Side-chain requirements for a nanobody against a bacterial RelE/StbE toxin

A site that mixes an exposed strand with charged helices poses a threefold chemical problem: a binder must cover hydrophobic side chains, satisfy backbone hydrogen-bonding groups and accommodate the charges around them. Here the site belongs to a bacterial addiction module toxin of the RelE/StbE family, and the binder is a nanobody. All structures and outcomes described are computed predictions about the interface, not measurements.

Target sequence: MNYSIIFSKKALKQLKKLDKYTASLITGWLRKNIEGCTDPRQYGKGLTSNRSGEWRYRVGNYRVIAEIKDEQVIVLVVAIGHRSNIYEKQ

Starting nanobody: QWQLVESGGGLVQAGGSLRLSCTASGFTFSDYAMGWYRQTAGNEREWVAFIQDVVGPFYADSVKGRFTISRDNAKNTVYLQMNSLKPEDTAVYYCAAVYGDDPSLQHWGQGTPVTVSS

Here is the predicted structure of the unmutated complex.
């Protein structure tokens, strides 16, 4: 039961806007800690407000918002952004 | 009508190499994460490798350093180069396409058998 990481189109767009070093830190952390893992909730924190079912990982000053799809054994990354503005877009 | 057409499987001696190919049609190839899974008789399908746009590739620990996934969006094709093959790599290998915005939307090939003899 090994989880695979998949990125939404929105998350890919956000990742491509980051400088190469920052993008490599984020993807490197996800590759090391989440890709192929048996427990994607061992890191990060569940979001309990109006964002139901979402999980947050912390990578330096950046946040990775994910939906953990247990039936598909997938961690779907839905948003990536700096900690100061990850939730500001409406 | 979508299709995934796999090729390149076969019989090979341990230490040998094979290159699997999977050509896609009927969906926007660049919108999908592409991957390979494998399955032995009586076992669950095991993830092998995934690649999505500029993110990845990602590999299962059992194949790191031996297998290489790549994709050519112009040809709608994903490849799995398998080197230094071991008998435990014997399986049916499946090409998979997973939509990045809804991973319940998946397309699967019919599989290509790979046998690695000792």
């Amino acid at each position: 039961m090994n989880y695979s990481i998949i990125f939404s189109k929105k998350a890919l767009k956000q990742l491509k806007k980051l400088d190469k070093y920052t993008a490599s830190l984020i993807t490197g952390w996800l590759r090391k800690n989440i890709e192929g893992c048996t427990d994607p909730r061992q890191y990060g924190k569940g979001l309990t407000s109006n964002r139901s079912g979402e999980w947050r990982y912390r990578v330096g000053n950046y946040r990775v918002i994910a939906e953990i799809k247990d039936e598909q054994v997938i961690v779907l990354v839905v948003a990536i952004g700096h900690r100061s503005n990850i939730y500001e877009k409406q | 009508q979508w299709q995934l057409v796999e090729s390149g499987g076969g019989l090979v001696q341990a230490g040998g190499s094979l290159r699997l190919s999977c050509t896609a049609s009927g969906f926007t190839f660049s919108d999908y994460a592409m991957g390979w899974y494998r399955q032995t008789a009586g076992n669950e399908r095991e993830w092998v490798a995934f690649i999505q746009d500029v993110v990845g590739p990602f590999y299962a620990d059992s194949v790191k350093g031996r297998f290489t996934i790549s994709r050519d969006n112009a040809k709608n094709t994903v490849y799995l180069q398998m080197n230094s093959l071991k008998p435990e790599d014997t399986a049916v290998y499946y090409c998979a396409a997973v939509y990045g915005d809804d991973p319940s939307l998946q397309h699967w090939g019919q599989g290509t058998p790979v046998t690695v003899s000792s």

Numbering is sequential along each chain and follows no antibody scheme. Initially, CDR2 lies against target S4, I6, F7, L12, K16, R31 and E35, while CDR3 reaches target S8, K9, K69, I74 and L76. Each variant is made from and compared with the parent, the best design so far.

Our model suggests that F58Y, in CDR2, leaves recognition of the target about the same. The phenylalanine rests against target F7, R31 and E35. In a shifted pose, tyrosine contacts target S4, I5, I6 and E35 and hydrogen-bonds to the I5 backbone and E35. Binder Q52 and V55 lose contact with target L12, so gains and losses may cancel. The parent stays.

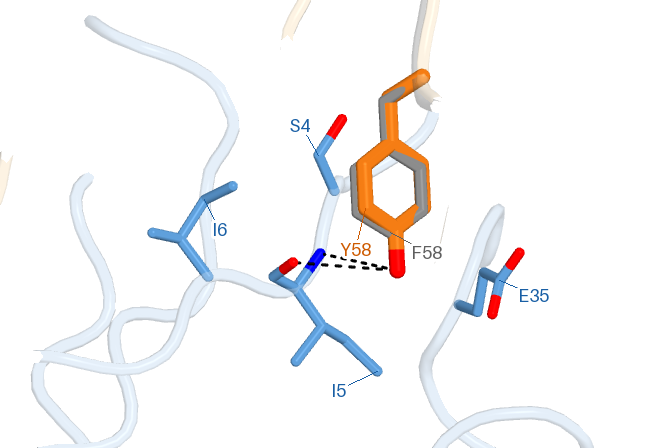
F58Y beside target S4, I5, I6 and E35, with the old binder laid onto the new pose, the old side chain gray, the new one orange and target residues blue. Dashes in these pictures mark polar contacts in a single prediction; the text follows the consensus of the predictions, so the two can differ.

If the binder is edited by Q52W, it is predicted to bind less strongly. This CDR2 glutamine touches target F7 and L12 and hydrogen-bonds to the F7 backbone. The variant has no reliable pose, but a bulky indole plausibly cannot replace a slim amide against the strand. Glutamine is kept.

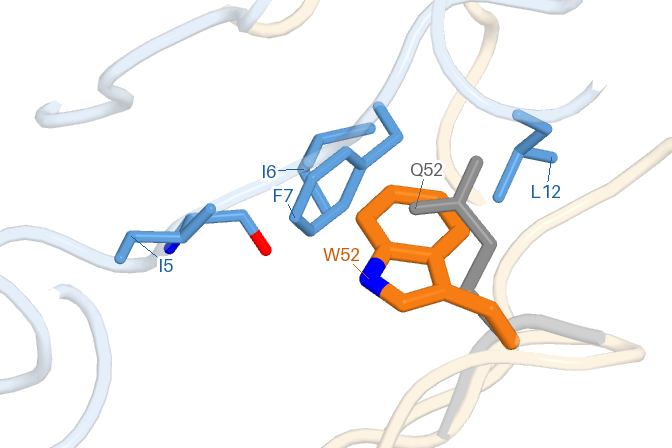
Q52W laid onto the parent's pose, with target I5, I6, F7 and L12.

Should D53Y be made in CDR2, recognition is expected to deteriorate. Aspartate contacts target L12 and forms a salt bridge with K16. The tyrosine variant cannot be placed with confidence, so either lost charge or added bulk could be responsible. The edit is dropped.

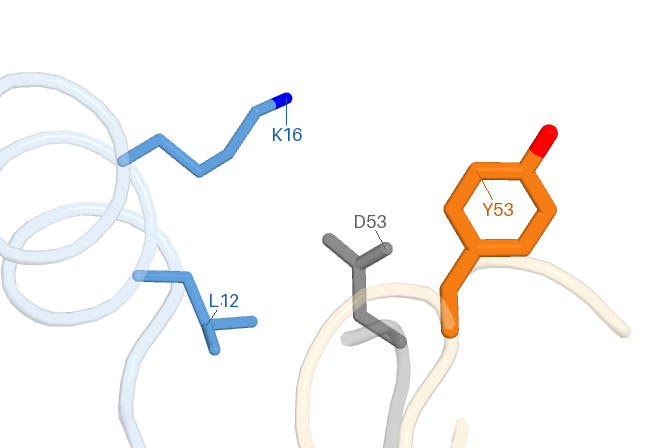
D53Y with target L12 and K16.

The binder with G100L is a weaker predicted hit than the parent. This CDR3 glycine only grazes target I6, F7, S8 and L76. Leucine yields no dependable pose and may be too long for the available space. It is not carried forward.

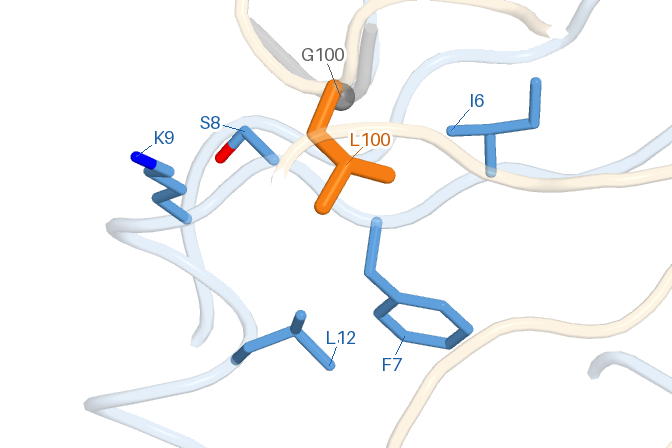
G100L with target I6, F7, S8, K9 and L12.

Our model suggests that G100P enhances recognition. Proline rests on target I6, which glycine hardly reaches, so a compact nonpolar group seems to fit where leucine does not. Elsewhere, the binder's P57 backbone gains a hydrogen bond to target R31, and its Y59 backbone and framework K64 engage target E35, although binder P103 leaves target I74. This variant becomes the parent.

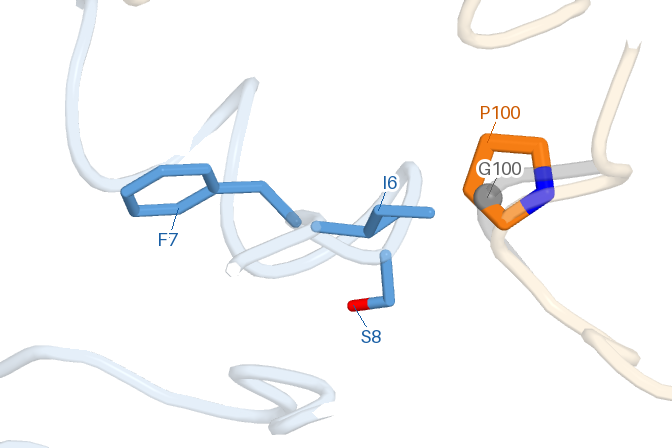
G100P with target I6, F7 and S8.

If the binder is edited by Y59K, it is predicted to bind more strongly. Both residues at this CDR2 position hydrogen-bond to target E35 through the backbone, so the direct contact does not explain the gain, though a positive charge near the glutamate may help. The backbone of binder V55 now bonds to target R31, while binder D53 loses its salt bridge to target K16, which therefore seems dispensable. Y59K joins G100P in the parent.

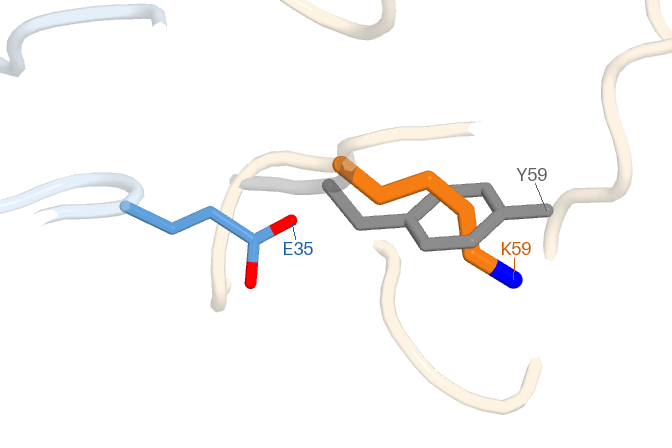
Y59K with target E35.

Should P103A be made in CDR3, predicted recognition deteriorates. Proline lies against target K69 and L76, whereas alanine only brushes K69 and Q72. The ring probably supplies both nonpolar surface and loop rigidity, and it is retained.

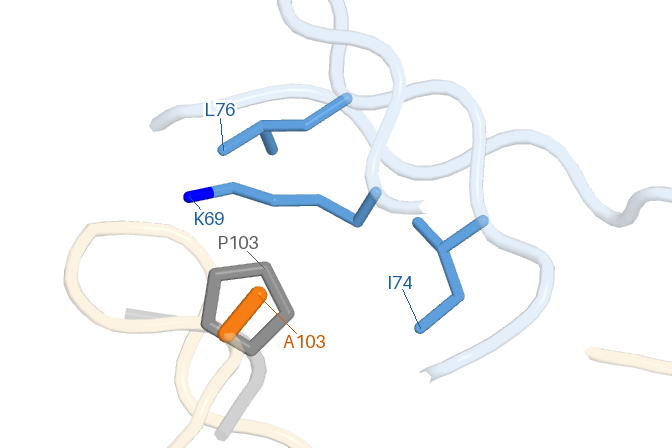
P103A with target K69, I74 and L76.

The binder with Q52Y is a far weaker predicted hit than the parent. Glutamine here contacts target I6 and F7 and still bonds to the F7 backbone. Tyrosine, like tryptophan, gives no trustworthy pose, suggesting that a polar group on a large ring cannot stand in for the amide. The parent is unchanged.

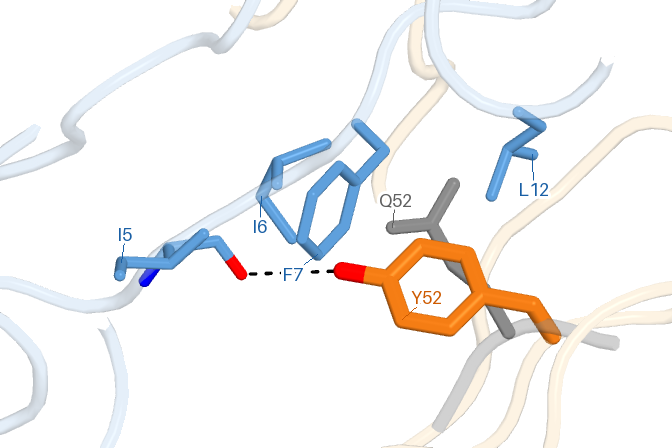
Q52Y with target I5, I6, F7 and L12.

Our model suggests that Q106V hinders recognition. This CDR3 glutamine only skims target Q72 and I74, and valine makes no persistent contact. Such marginal contacts do not explain the loss. Glutamine stays.

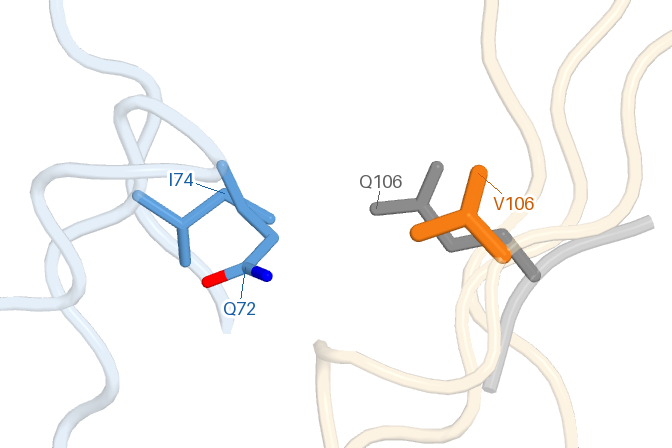
Q106V with target Q72 and I74.

If the binder is edited by F58K, it is predicted to bind far less strongly. The parent's ring sits among target I5, F7, R31 and E35, while the lysine variant has no reliable placement. Lysine could in principle pair with E35, but it removes a flat hydrophobic face and may bring positive charge close to R31. The edit is discarded.

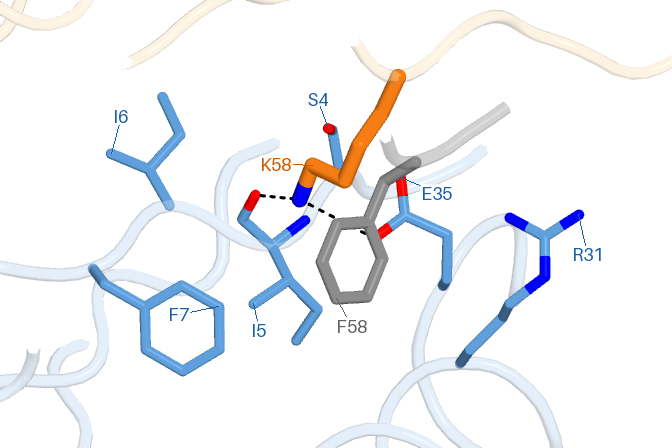
F58K with target S4, I5, I6, F7, R31 and E35.

Should F58H be made, recognition is expected to deteriorate sharply. Histidine hydrogen-bonds to the target's I5 backbone and E35 but gives up phenylalanine's contacts with F7 and R31. Binder W47, V55 and P57 also lose contacts. Tyrosine makes similar hydrogen bonds and breaks even, which suggests that the larger, more hydrophobic six-membered ring is what matters. Phenylalanine remains.

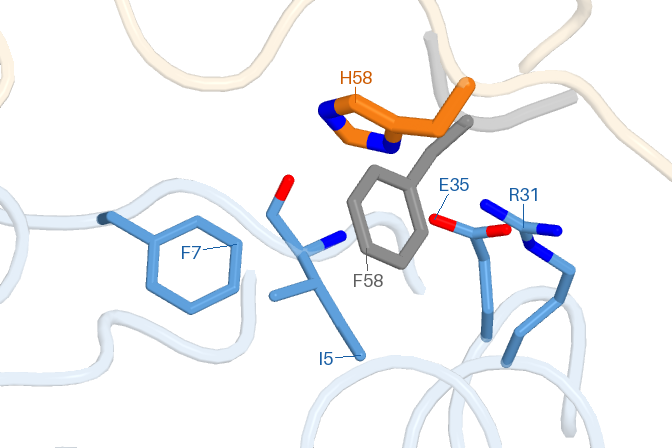
F58H with target I5, F7, R31 and E35.

The binder with D101Q is a far weaker predicted hit than the parent. This CDR3 aspartate lies against target K9 and hydrogen-bonds to its backbone. Glutamine scarcely reaches K9, and binder D31 and Y99 also lose interactions with it. A longer, neutral side chain appears poorly suited to this basic helical residue, and aspartate is kept.

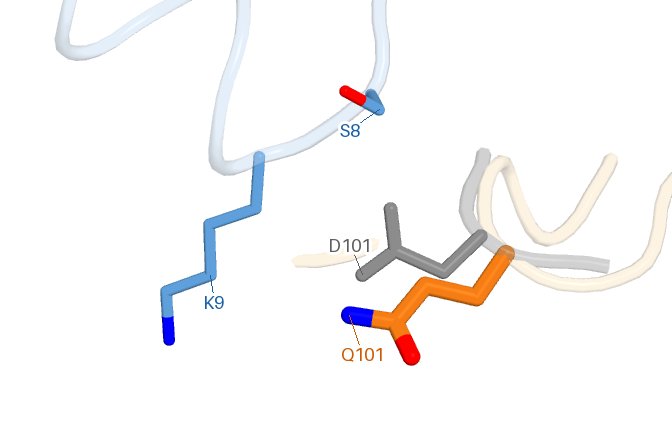
D101Q with target S8 and K9.

Our model suggests that Q52F greatly hinders recognition. A phenyl group cannot reproduce glutamine's hydrogen bond to the target F7 backbone, and no credible pose emerges. Together with the tryptophan and tyrosine variants, this points to a confined polar site. The parent stays.

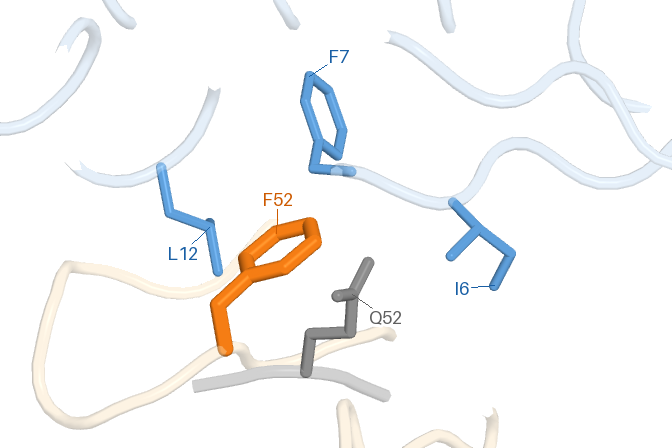
Q52F with target I6, F7 and L12.

If the binder is edited by P100V, it is predicted to bind more strongly. Valine keeps proline's contact with target I6 and adds S8 and K9. Binder P103 regains target I74, although binder Y99 loses its hold on target K9. A short, branched side chain may fill this space more fully than proline without the extra length of leucine. The variant becomes the parent.

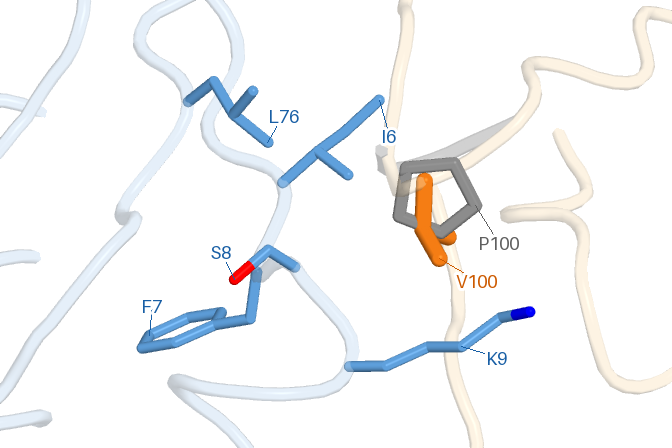
P100V with target I6, F7, S8, K9 and L76.

Should P57A be made in CDR2, recognition is expected to continue essentially unaltered. Both residues hydrogen-bond to target R31 through the backbone, which probably explains the tolerance. A neighbouring bond to R31 simply moves from binder G56 to V55. Proline is kept.

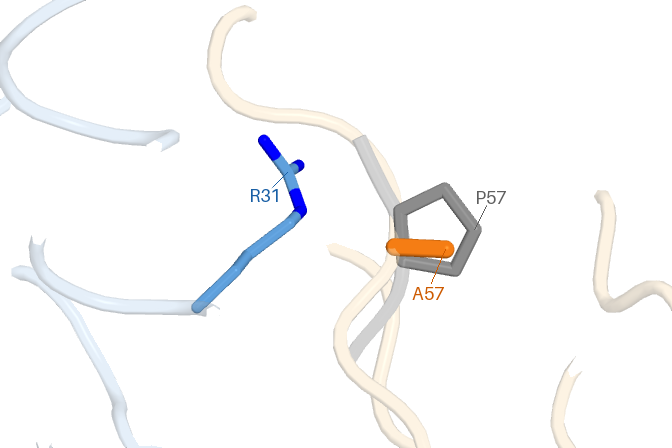
P57A with target R31.

The binder with D101E is a weaker predicted hit than the parent. Glutamate preserves the charge, the contact with target K9 and the bond to its backbone, so the contacts alone do not account for the loss. The extra methylene may cost some rigidity, while the milder penalty than for glutamine suggests that charge also counts. Aspartate remains.

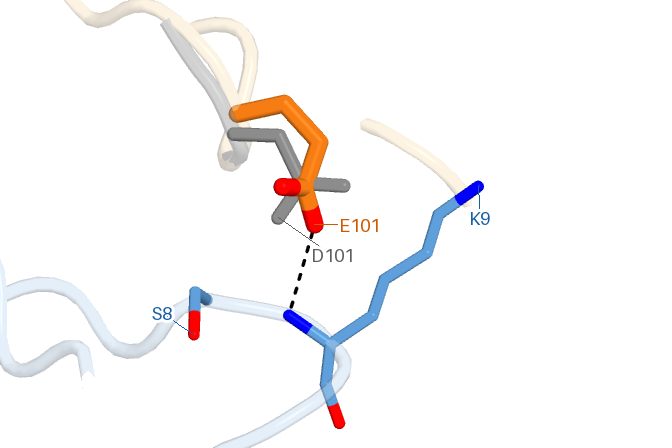
D101E with target S8 and K9.

The best design overall carries Y59K+G100V relative to the start. It is predicted to be a far better binder, and its interface is modelled with confidence.

Final nanobody: QWQLVESGGGLVQAGGSLRLSCTASGFTFSDYAMGWYRQTAGNEREWVAFIQDVVGPFKADSVKGRFTISRDNAKNTVYLQMNSLKPEDTAVYYCAAVYVDDPSLQHWGQGTPVTVSS

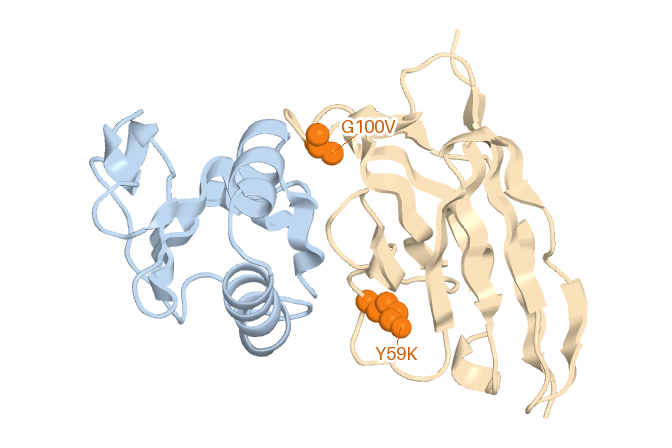
The final complex, with the target pale blue, the binder pale orange and the side chains changed by Y59K+G100V as orange spheres.

The predictions favor a binder that covers the target strand around I6 and F7 and secures the charged residues on either side. In CDR2, this means a slim amide at position 52 to bond with the target backbone and a six-membered aromatic ring, phenylalanine or tyrosine, at 58. Aspartate is preferred to tyrosine at 53, and lysine to tyrosine at 59, while the backbone of binder residues 56, 57 and 59 engages target R31 and E35. In CDR3, the predictions favor a compact nonpolar residue at 100, valine most among those tried, a short carboxylate at 101 against target K9, and proline at 103 against target K69, I74 and L76. They disfavor aromatics at 52, lysine or histidine at 58, leucine at 100, a longer side chain at 101 (especially a neutral one), alanine at 103 and valine at 106.